The target is a flavin reductase family protein from Bacillaceae.

Target sequence: MQESFDSRFFRNACGQFLTGVAIVTTTGENGKPVGITANSFTSVSLGPPLILVSLDKKLGSYSAFMNSEGYTVHVLAEEQQELSGHFAKRGVDKFQELDYKEGLYHVPVISNALAVFECRVDQKVDVGDHTLLLGRVERVQINDPTRRP

Starting minibinder sequence: DFQELVKAEKEYKKAVKKGKGIKKAEKKVKKAVKNFKKSAKSSQMRGQAANNQFILGMLFKYGYAPLALAVFSSFVEQMAYLLQNQ

A model of the two together, with the target as the first chain:
């Protein structure tokens, strides 16, 4: 798995994103893992490598994302579609039975996601009922590049 | 089609630099992305176009033209890469 990257590798990792659904994680109060299913992710720049995600201000986890130094975006493989539904649920401990590790900024990284973008929060852009988090991508992984998104 | 995206990008870049004609150029960007989404051959390109459409809509609405240009330019570059390497 490749953790450091050039613009071609970053571009390939962005290409793994099919449509609208990604899992975005951050760290909450006291290091608690936090994650959501988000339906927006796009690249902003290849050099420096910048992405953004859209957060609904009504999310219960909104304050965790707004207070954290980092966030991690996960592109799921086709066989992982149940995980998308899992992170879209409310009122459940999303991480209790999930395989994850600590990443940059203490943000949880879900094991075996197809592609992973570990970001430092660069800018927060208010767009009404959503906030866009602009992230500087500091680590990129593609797990088993033969898998399909 | 892809050529429409390139043309819209050039016009939007000029409008942002001049500070004039921004809304007209944004209208052309919206049209170009919509048309590209309809004609794209792969679900990957259609999905990325739909996501770009959503993000640009918010940025246009709230007047973030330099960021909107960056987002659109990155999308155009990514589509060029995918078209050349499929």
């Amino acid at each position: 798995m490749q953790e450091s990257f050039d613009s071609r590798f970053f571009r390939n990792a962005c290409g793994q994103f099919l449509t609208g659904v990604a899992i975005v994680t951050t760290t909450g109060e006291n290091g608690k893992p936090v994650g959501i299913t988000a339906n927006s992710f796009t690249s902003v720049s290849l050099g420096p490598p910048l992405i953004l995600v859209s957060l609904d201000k009504k999310l219960g986890s909104y304050s965790a994302f707004m207070n954290s130094e980092g966030y991690t975006v996960h592109v799921l493989a086709e066989e992982q579609q149940e995980l998308s539904g899992h992170f879209a649920k409310r009122g459940v401990d999303k991480f209790q039975e999930l395989d994850y590790k600590e990443g940059l900024y203490h943000v949880p990284v879900i094991s075996n996601a197809l592609a992973v973008f570990e970001c430092r929060v660069d800018q927060k852009v208010d767009v009404g009922d959503h906030t866009l988090l602009l992230g500087r991508v500091e680590r990129v992984q593609i797990n088993d590049p033969t898998r399909r998104p | 089609d892809f050529q429409e995206l390139v043309k819209a990008e050039k016009e939007y870049k000029k409008a942002v630099k001049k500070g004039k004609g921004i809304k007209k150029a944004e209208k052309k960007v919206k049209k170009a992305v919509k048309n590209f989404k309809k004609s794209a051959k792969s679900s990957q390109m259609r999905g990325q176009a739909a996501n770009n459409q959503f993000i640009l809509g918010m940025l246009f609405k709230y007047g973030y033209a330099p960021l909107a240009l960056a987002v659109f330019s990155s999308f155009v570059e990514q589509m060029a890469y995918l078209l050349q390497n499929q």

All structures and binding changes described here are a computational model's predictions, not experimental observations.

Round 1 tests V71A+Q78G in the binder, and the predicted interaction with the target is preserved. In helix 4, A71 only grazes target V44, against which the valine rested, and G78 gives up a hydrogen bond to the backbone of target R11. New packing elsewhere, including binder A70 against target V44, may compensate. Neither mutation is kept.

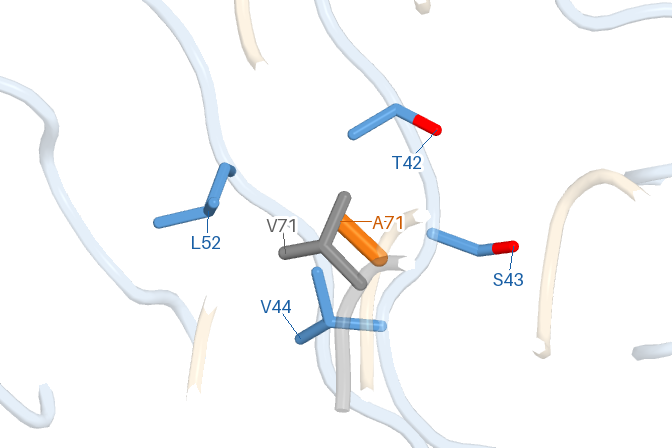
V71A beside target T42, S43, V44 and L52, with the old side chain gray, the new one orange and target residues blue. The close-ups each come from a single predicted structure, whose polar contacts are dashed; the discussion ignores those that don't recur across predictions.

Round 2 tries G47N, which is predicted to bind about as well as the starting design. The asparagine reaches from helix 3 to hydrogen-bond with the backbone of target T19, which glycine hardly touched, while binder L67 loses contact with target V125. An added hydrogen bond need not bring a net gain, and G47 stays.

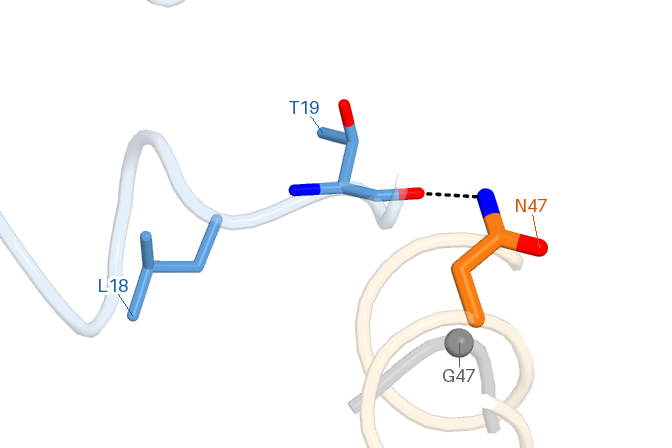
G47N beside target L18 and T19.

In round 3, S43K+Y64K+S74F+Q78H is expected to bind less tightly than the starting design. Binder K43 meets target L18, and F74 trades a hydrogen bond for packing along target S43 to L46. However, K64 loses the tyrosine's contacts with target D126 and V127, and H78 loses the backbone bond to target R11. The cost cannot be assigned to any one mutation, and the set is dropped.

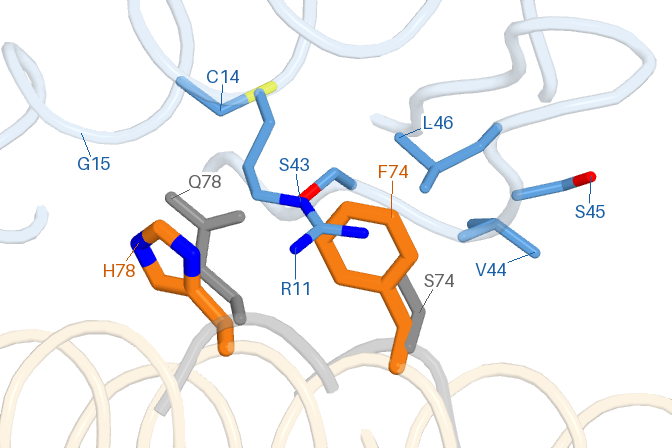
S74F+Q78H with target R11, C14, G15 and S43 to L46.

With N51H+L67F in round 4, the modelled binder holds the target less firmly. H51 hydrogen-bonds to target S40 and T42 in place of the F41 backbone, and F67 nestles against target L52, V125 and L134. Meanwhile, binder I55 loses its packing against target T42 and L52, so the new rings may gain contacts at a neighbour's expense. The starting design stands.

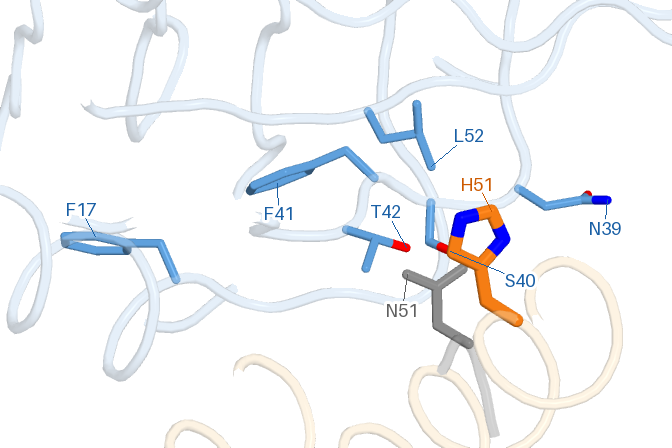
N51H among target F17, N39 to T42 and L52.

Round 5 brings Q44R+I55V, and the computed interaction is essentially unchanged. R44 keeps the glutamine's backbone hydrogen bond to target G15 and its contact with target L18. The shorter V55 loses target S40 but still covers T42 and L52. Both substitutes seem to do much the same job as the originals, and neither is carried forward.

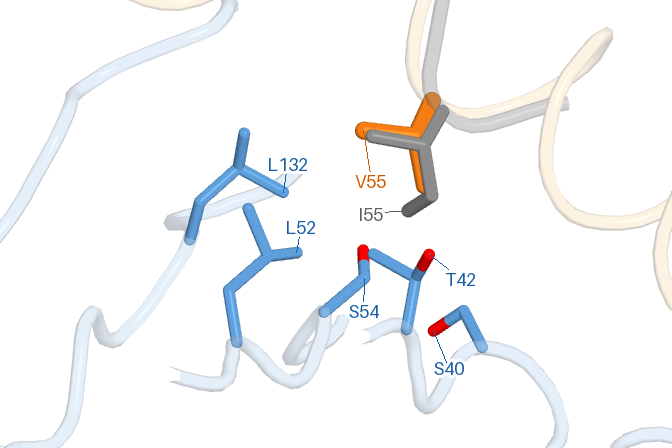
I55V with target S40, T42, L52 and L132.

Round 6 tests Y64K+E77R, which is predicted to bind about as well as the starting design. K64, in the binder's loop, retains only the contact with target V125. R77 loses both the salt bridge to target R11 and the packing against target L46. The contacts do not explain why this costs so little, but the result suggests that the salt bridge is dispensable. The pair is not kept.

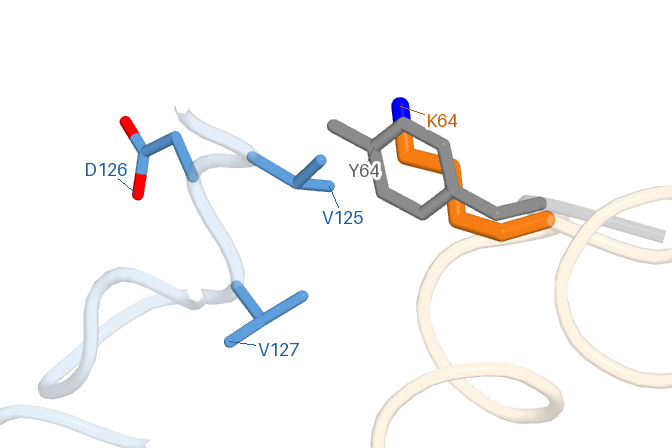
Y64K beside target V125, D126 and V127.

In round 7, Q44S+N51W+L59F+S74F is expected to bind far less tightly than the starting design and is discarded. The model cannot place this variant reliably, so its contacts are unknown. Aromatic rings replace smaller side chains that met target F41, L132 and S43, which makes crowding plausible, although no single mutation can be blamed.

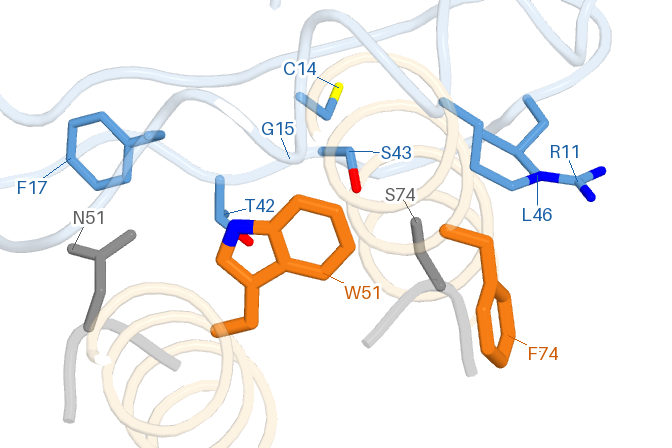
N51W+S74F laid onto the earlier design's pose, near target R11, C14, F17, T42, S43 and L46.

With Q44Y+N51L+M58F+Y62L in round 8, the binder is predicted to hold the target far less firmly. Again, no trustworthy arrangement emerges. A leucine side chain cannot supply the hydrogen bond that N51 made to the backbone of target F41, and binder M58 and Y62, which both leaned on target V127, change together. Either could matter, and the starting design remains.

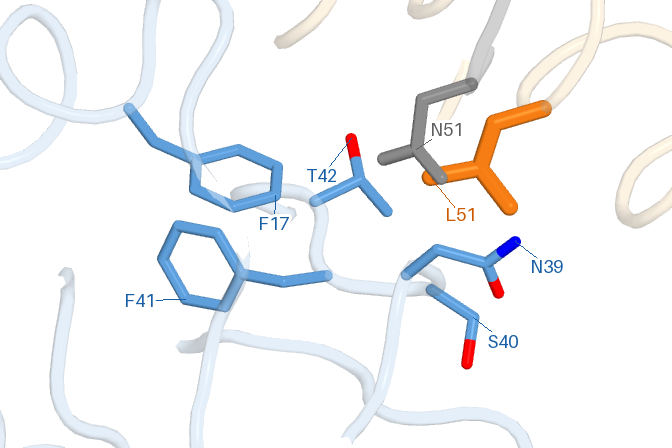
N51L with target F17 and N39 to T42.

Round 9 tests Q44V+F54K, and the predicted interaction is strengthened. Binder V44 exchanges the glutamine's contacts with target G15 and L18 for packing against target Q16 and a hydrogen bond from its own backbone to target T19. K54 only brushes target N39 and S40, where the phenylalanine lay against S40. Elsewhere, binder Q48, M58 and Q78 gain contacts with target G15, L132 and C14, respectively, so the benefit may come from a small reseating of the helices. Both mutations enter the best design so far.

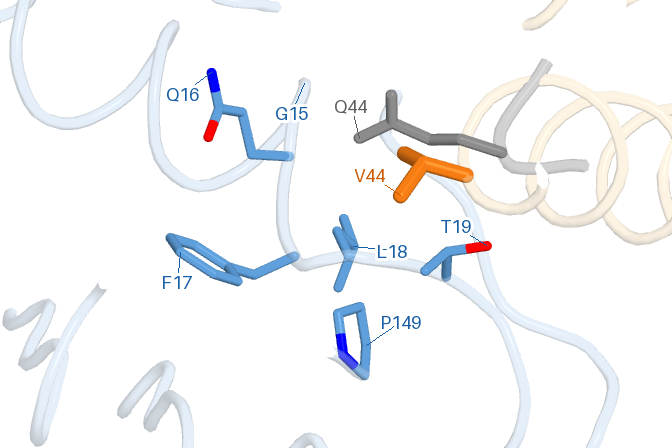
Q44V near target G15 to T19 and P149.

Round 10 tries I55H+A70F+S74M+Y81E, which is predicted to bind far worse than the best design so far. There is no dependable structure to interpret. Possible costs include a polar histidine where I55 rested against target S40 and T42, extra bulk near target V44, and removal of the ring that lay along target R11 and N12. None of these mutations is retained.

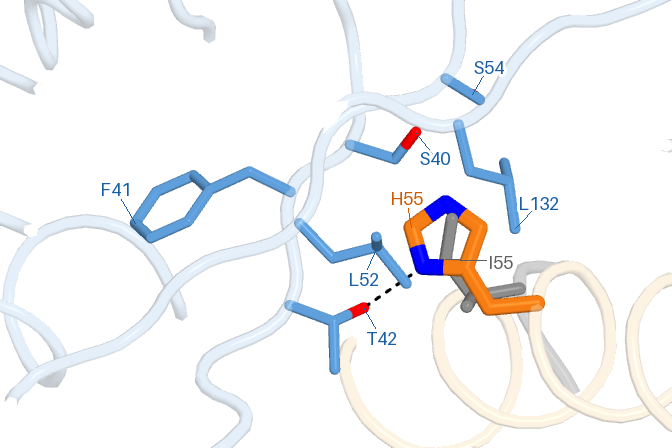
I55H with target S40 to T42, L52 and L132.

Taken alone in round 11, I55P is expected to bind less tightly than the best design so far. Proline keeps the contact with target T42 but loses S40, and binder Q48 and N51 lose their backbone bonds to target G15 and F41. Proline lacks the amide hydrogen used in helical bonding, so it probably distorts helix 3. I55 stays.

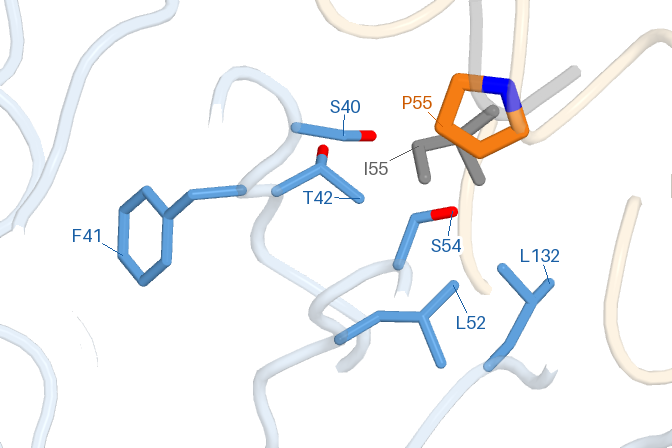
I55P with target S40 to T42, L52 and L132.

With Y62L in round 12, the modelled binder holds the target far less firmly. Leucine still touches target V127 but no longer reaches G128, and the contacts that binder Q48, M58 and Q78 gained in round 9 disappear. This mutation is isolated, so the large loss belongs to position 62. The tyrosine may seat this end of helix 3 in a way that a smaller hydrophobic group cannot, and it is retained.

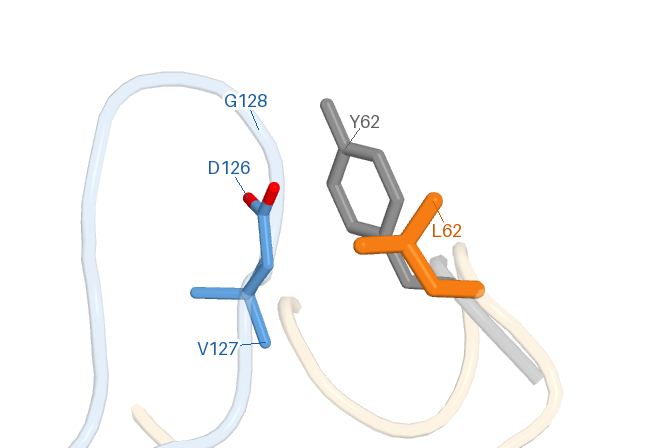
Y62L beside target D126, V127 and G128.

Round 13 tests N51K, and the computed interaction is strengthened. The asparagine hydrogen-bonded to the backbone of target F41. Lysine still lies against F41, but also extends along target T19 and G20 and bonds to the backbones of G20 and N39. Its slender, flexible chain probably delivers an amino group to carbonyl oxygens that asparagine cannot reach. The histidine, tryptophan and leucine tried here in combinations lack that pairing of reach and flexibility. K51 joins the best design so far.

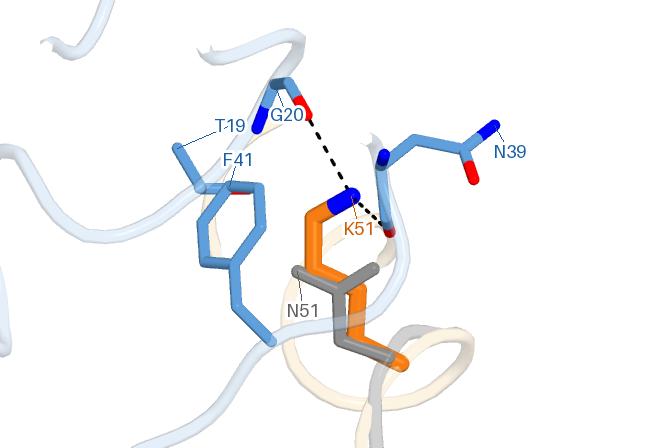
N51K among target T19, G20, N39 and F41.

Round 14 brings S43K+Q48R+A70R+S74F, which is predicted to bind better than the best design so far. Binder K43 forms a salt bridge with target E78, where serine had no lasting contact. R48 keeps the backbone bond to target C14, swaps that to G15 for one to L18, and also engages target T19 and S43. On helix 4, R70 hydrogen-bonds to target S45, while F74 gives up the serine's hydrogen bond to spread over target F10 and S43 to L46.

All four are carried forward and share the credit. S43K and S74F were also in the losing set of round 3, so the outcome of a combination is no verdict on each member.

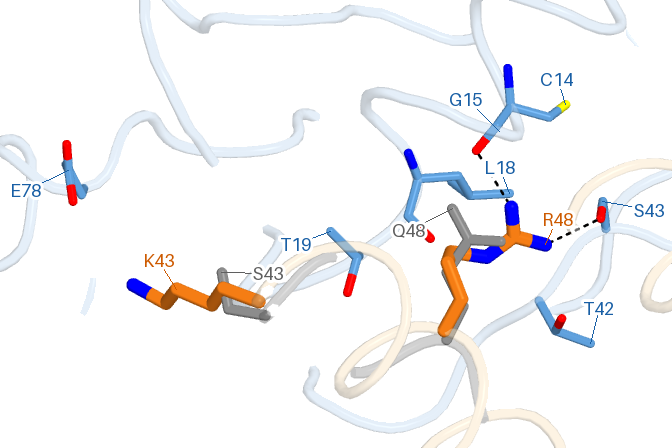
Q48R+S43K with target C14, L18, T19, S43 and E78.

In round 15, R48M+Y64K+F74S+Q78N may well bind as tightly as the best design so far, according to the model. M48 replaces the arginine's hydrogen bonds with packing against target G15 and T19. S74 recovers its bond to target S43, N78 keeps one to the same residue, and K64 again touches only target V125. Apparently neither R48 nor F74 is indispensable when the replacements make contacts of their own. The set is not adopted.

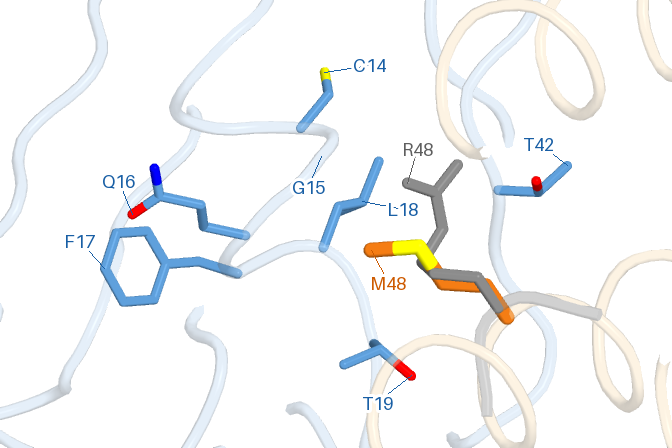
R48M beside target C14 to T19 and T42.

With R48S+F74D in round 16, the binder is predicted to hold the target less firmly. Unlike methionine, S48 makes no stable contact. D74 bonds to target S43 but abandons F10, S45 and L46, and brings a charge to a partly hydrophobic patch. The salt bridge from binder K43 to target E78 also disappears. Lost reach, the cost of burying a charge, or both may be responsible, and the pair is dropped.

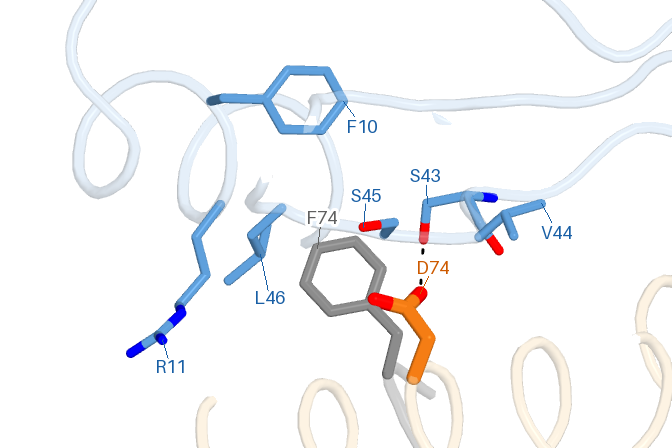
F74D with target F10, R11 and S43 to L46.

Round 17 tests R48K+L67F+R70M+Y81W, and the predicted interaction is greatly weakened. K48 keeps the backbone bonds to target C14 and L18 but loses the bond to target S43, and M70 cannot maintain the one to target S45. F67 shifts from target L134 to L52, W81 shifts from target N12 to R11, and the salt bridge to target E78 is lost. These disturbances may add up, but none is isolated. The set is rejected.

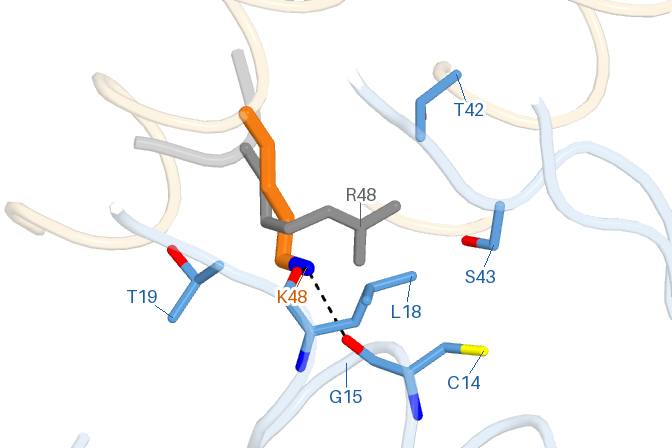
R48K near target C14, G15, L18, T19 and S43.

The overall best design is that of round 14, carrying S43K+Q44V+Q48R+N51K+F54K+A70R+S74F. It is predicted to bind far better than the start, and its interface is modelled with confidence.

Final sequence: DFQELVKAEKEYKKAVKKGKGIKKAEKKVKKAVKNFKKSAKSKVMRGRAAKNQKILGMLFKYGYAPLALRVFSFFVEQMAYLLQNQ

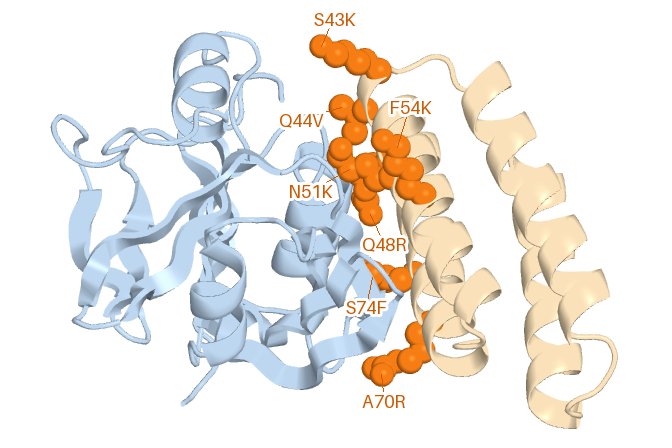
The final complex, with the target pale blue, the binder pale orange and side chains that differ from the start as orange spheres.

Against this target, the predictions favor long hydrogen-bond donors on helix 3 that reach the target's backbone. The clearest case is binder K51, which bonds to target G20 and N39. Binder R48 does similar work at target C14 and L18, although methionine is tolerated there in one combination. Binder V44 and K54 are favored as a pair.

The predictions also favor keeping the tyrosine at binder position 62, over target V127 and G128, and a branched hydrophobic residue at 55, against target T42 and L52. Binder F74 over the patch around target F10 and V44, binder K43 facing target E78 and binder R70 facing target S45 are supported only as a group with R48. Binder positions 64, 77 and 78 appear more forgiving.

The clearest mutations to avoid are Y62L and I55P. Rings or leucine at binder position 51, phenylalanine at 67, replacements of Y81, and serine at 48 with aspartate at 74 also accompany weaker predicted binding, although each is tested only in combination.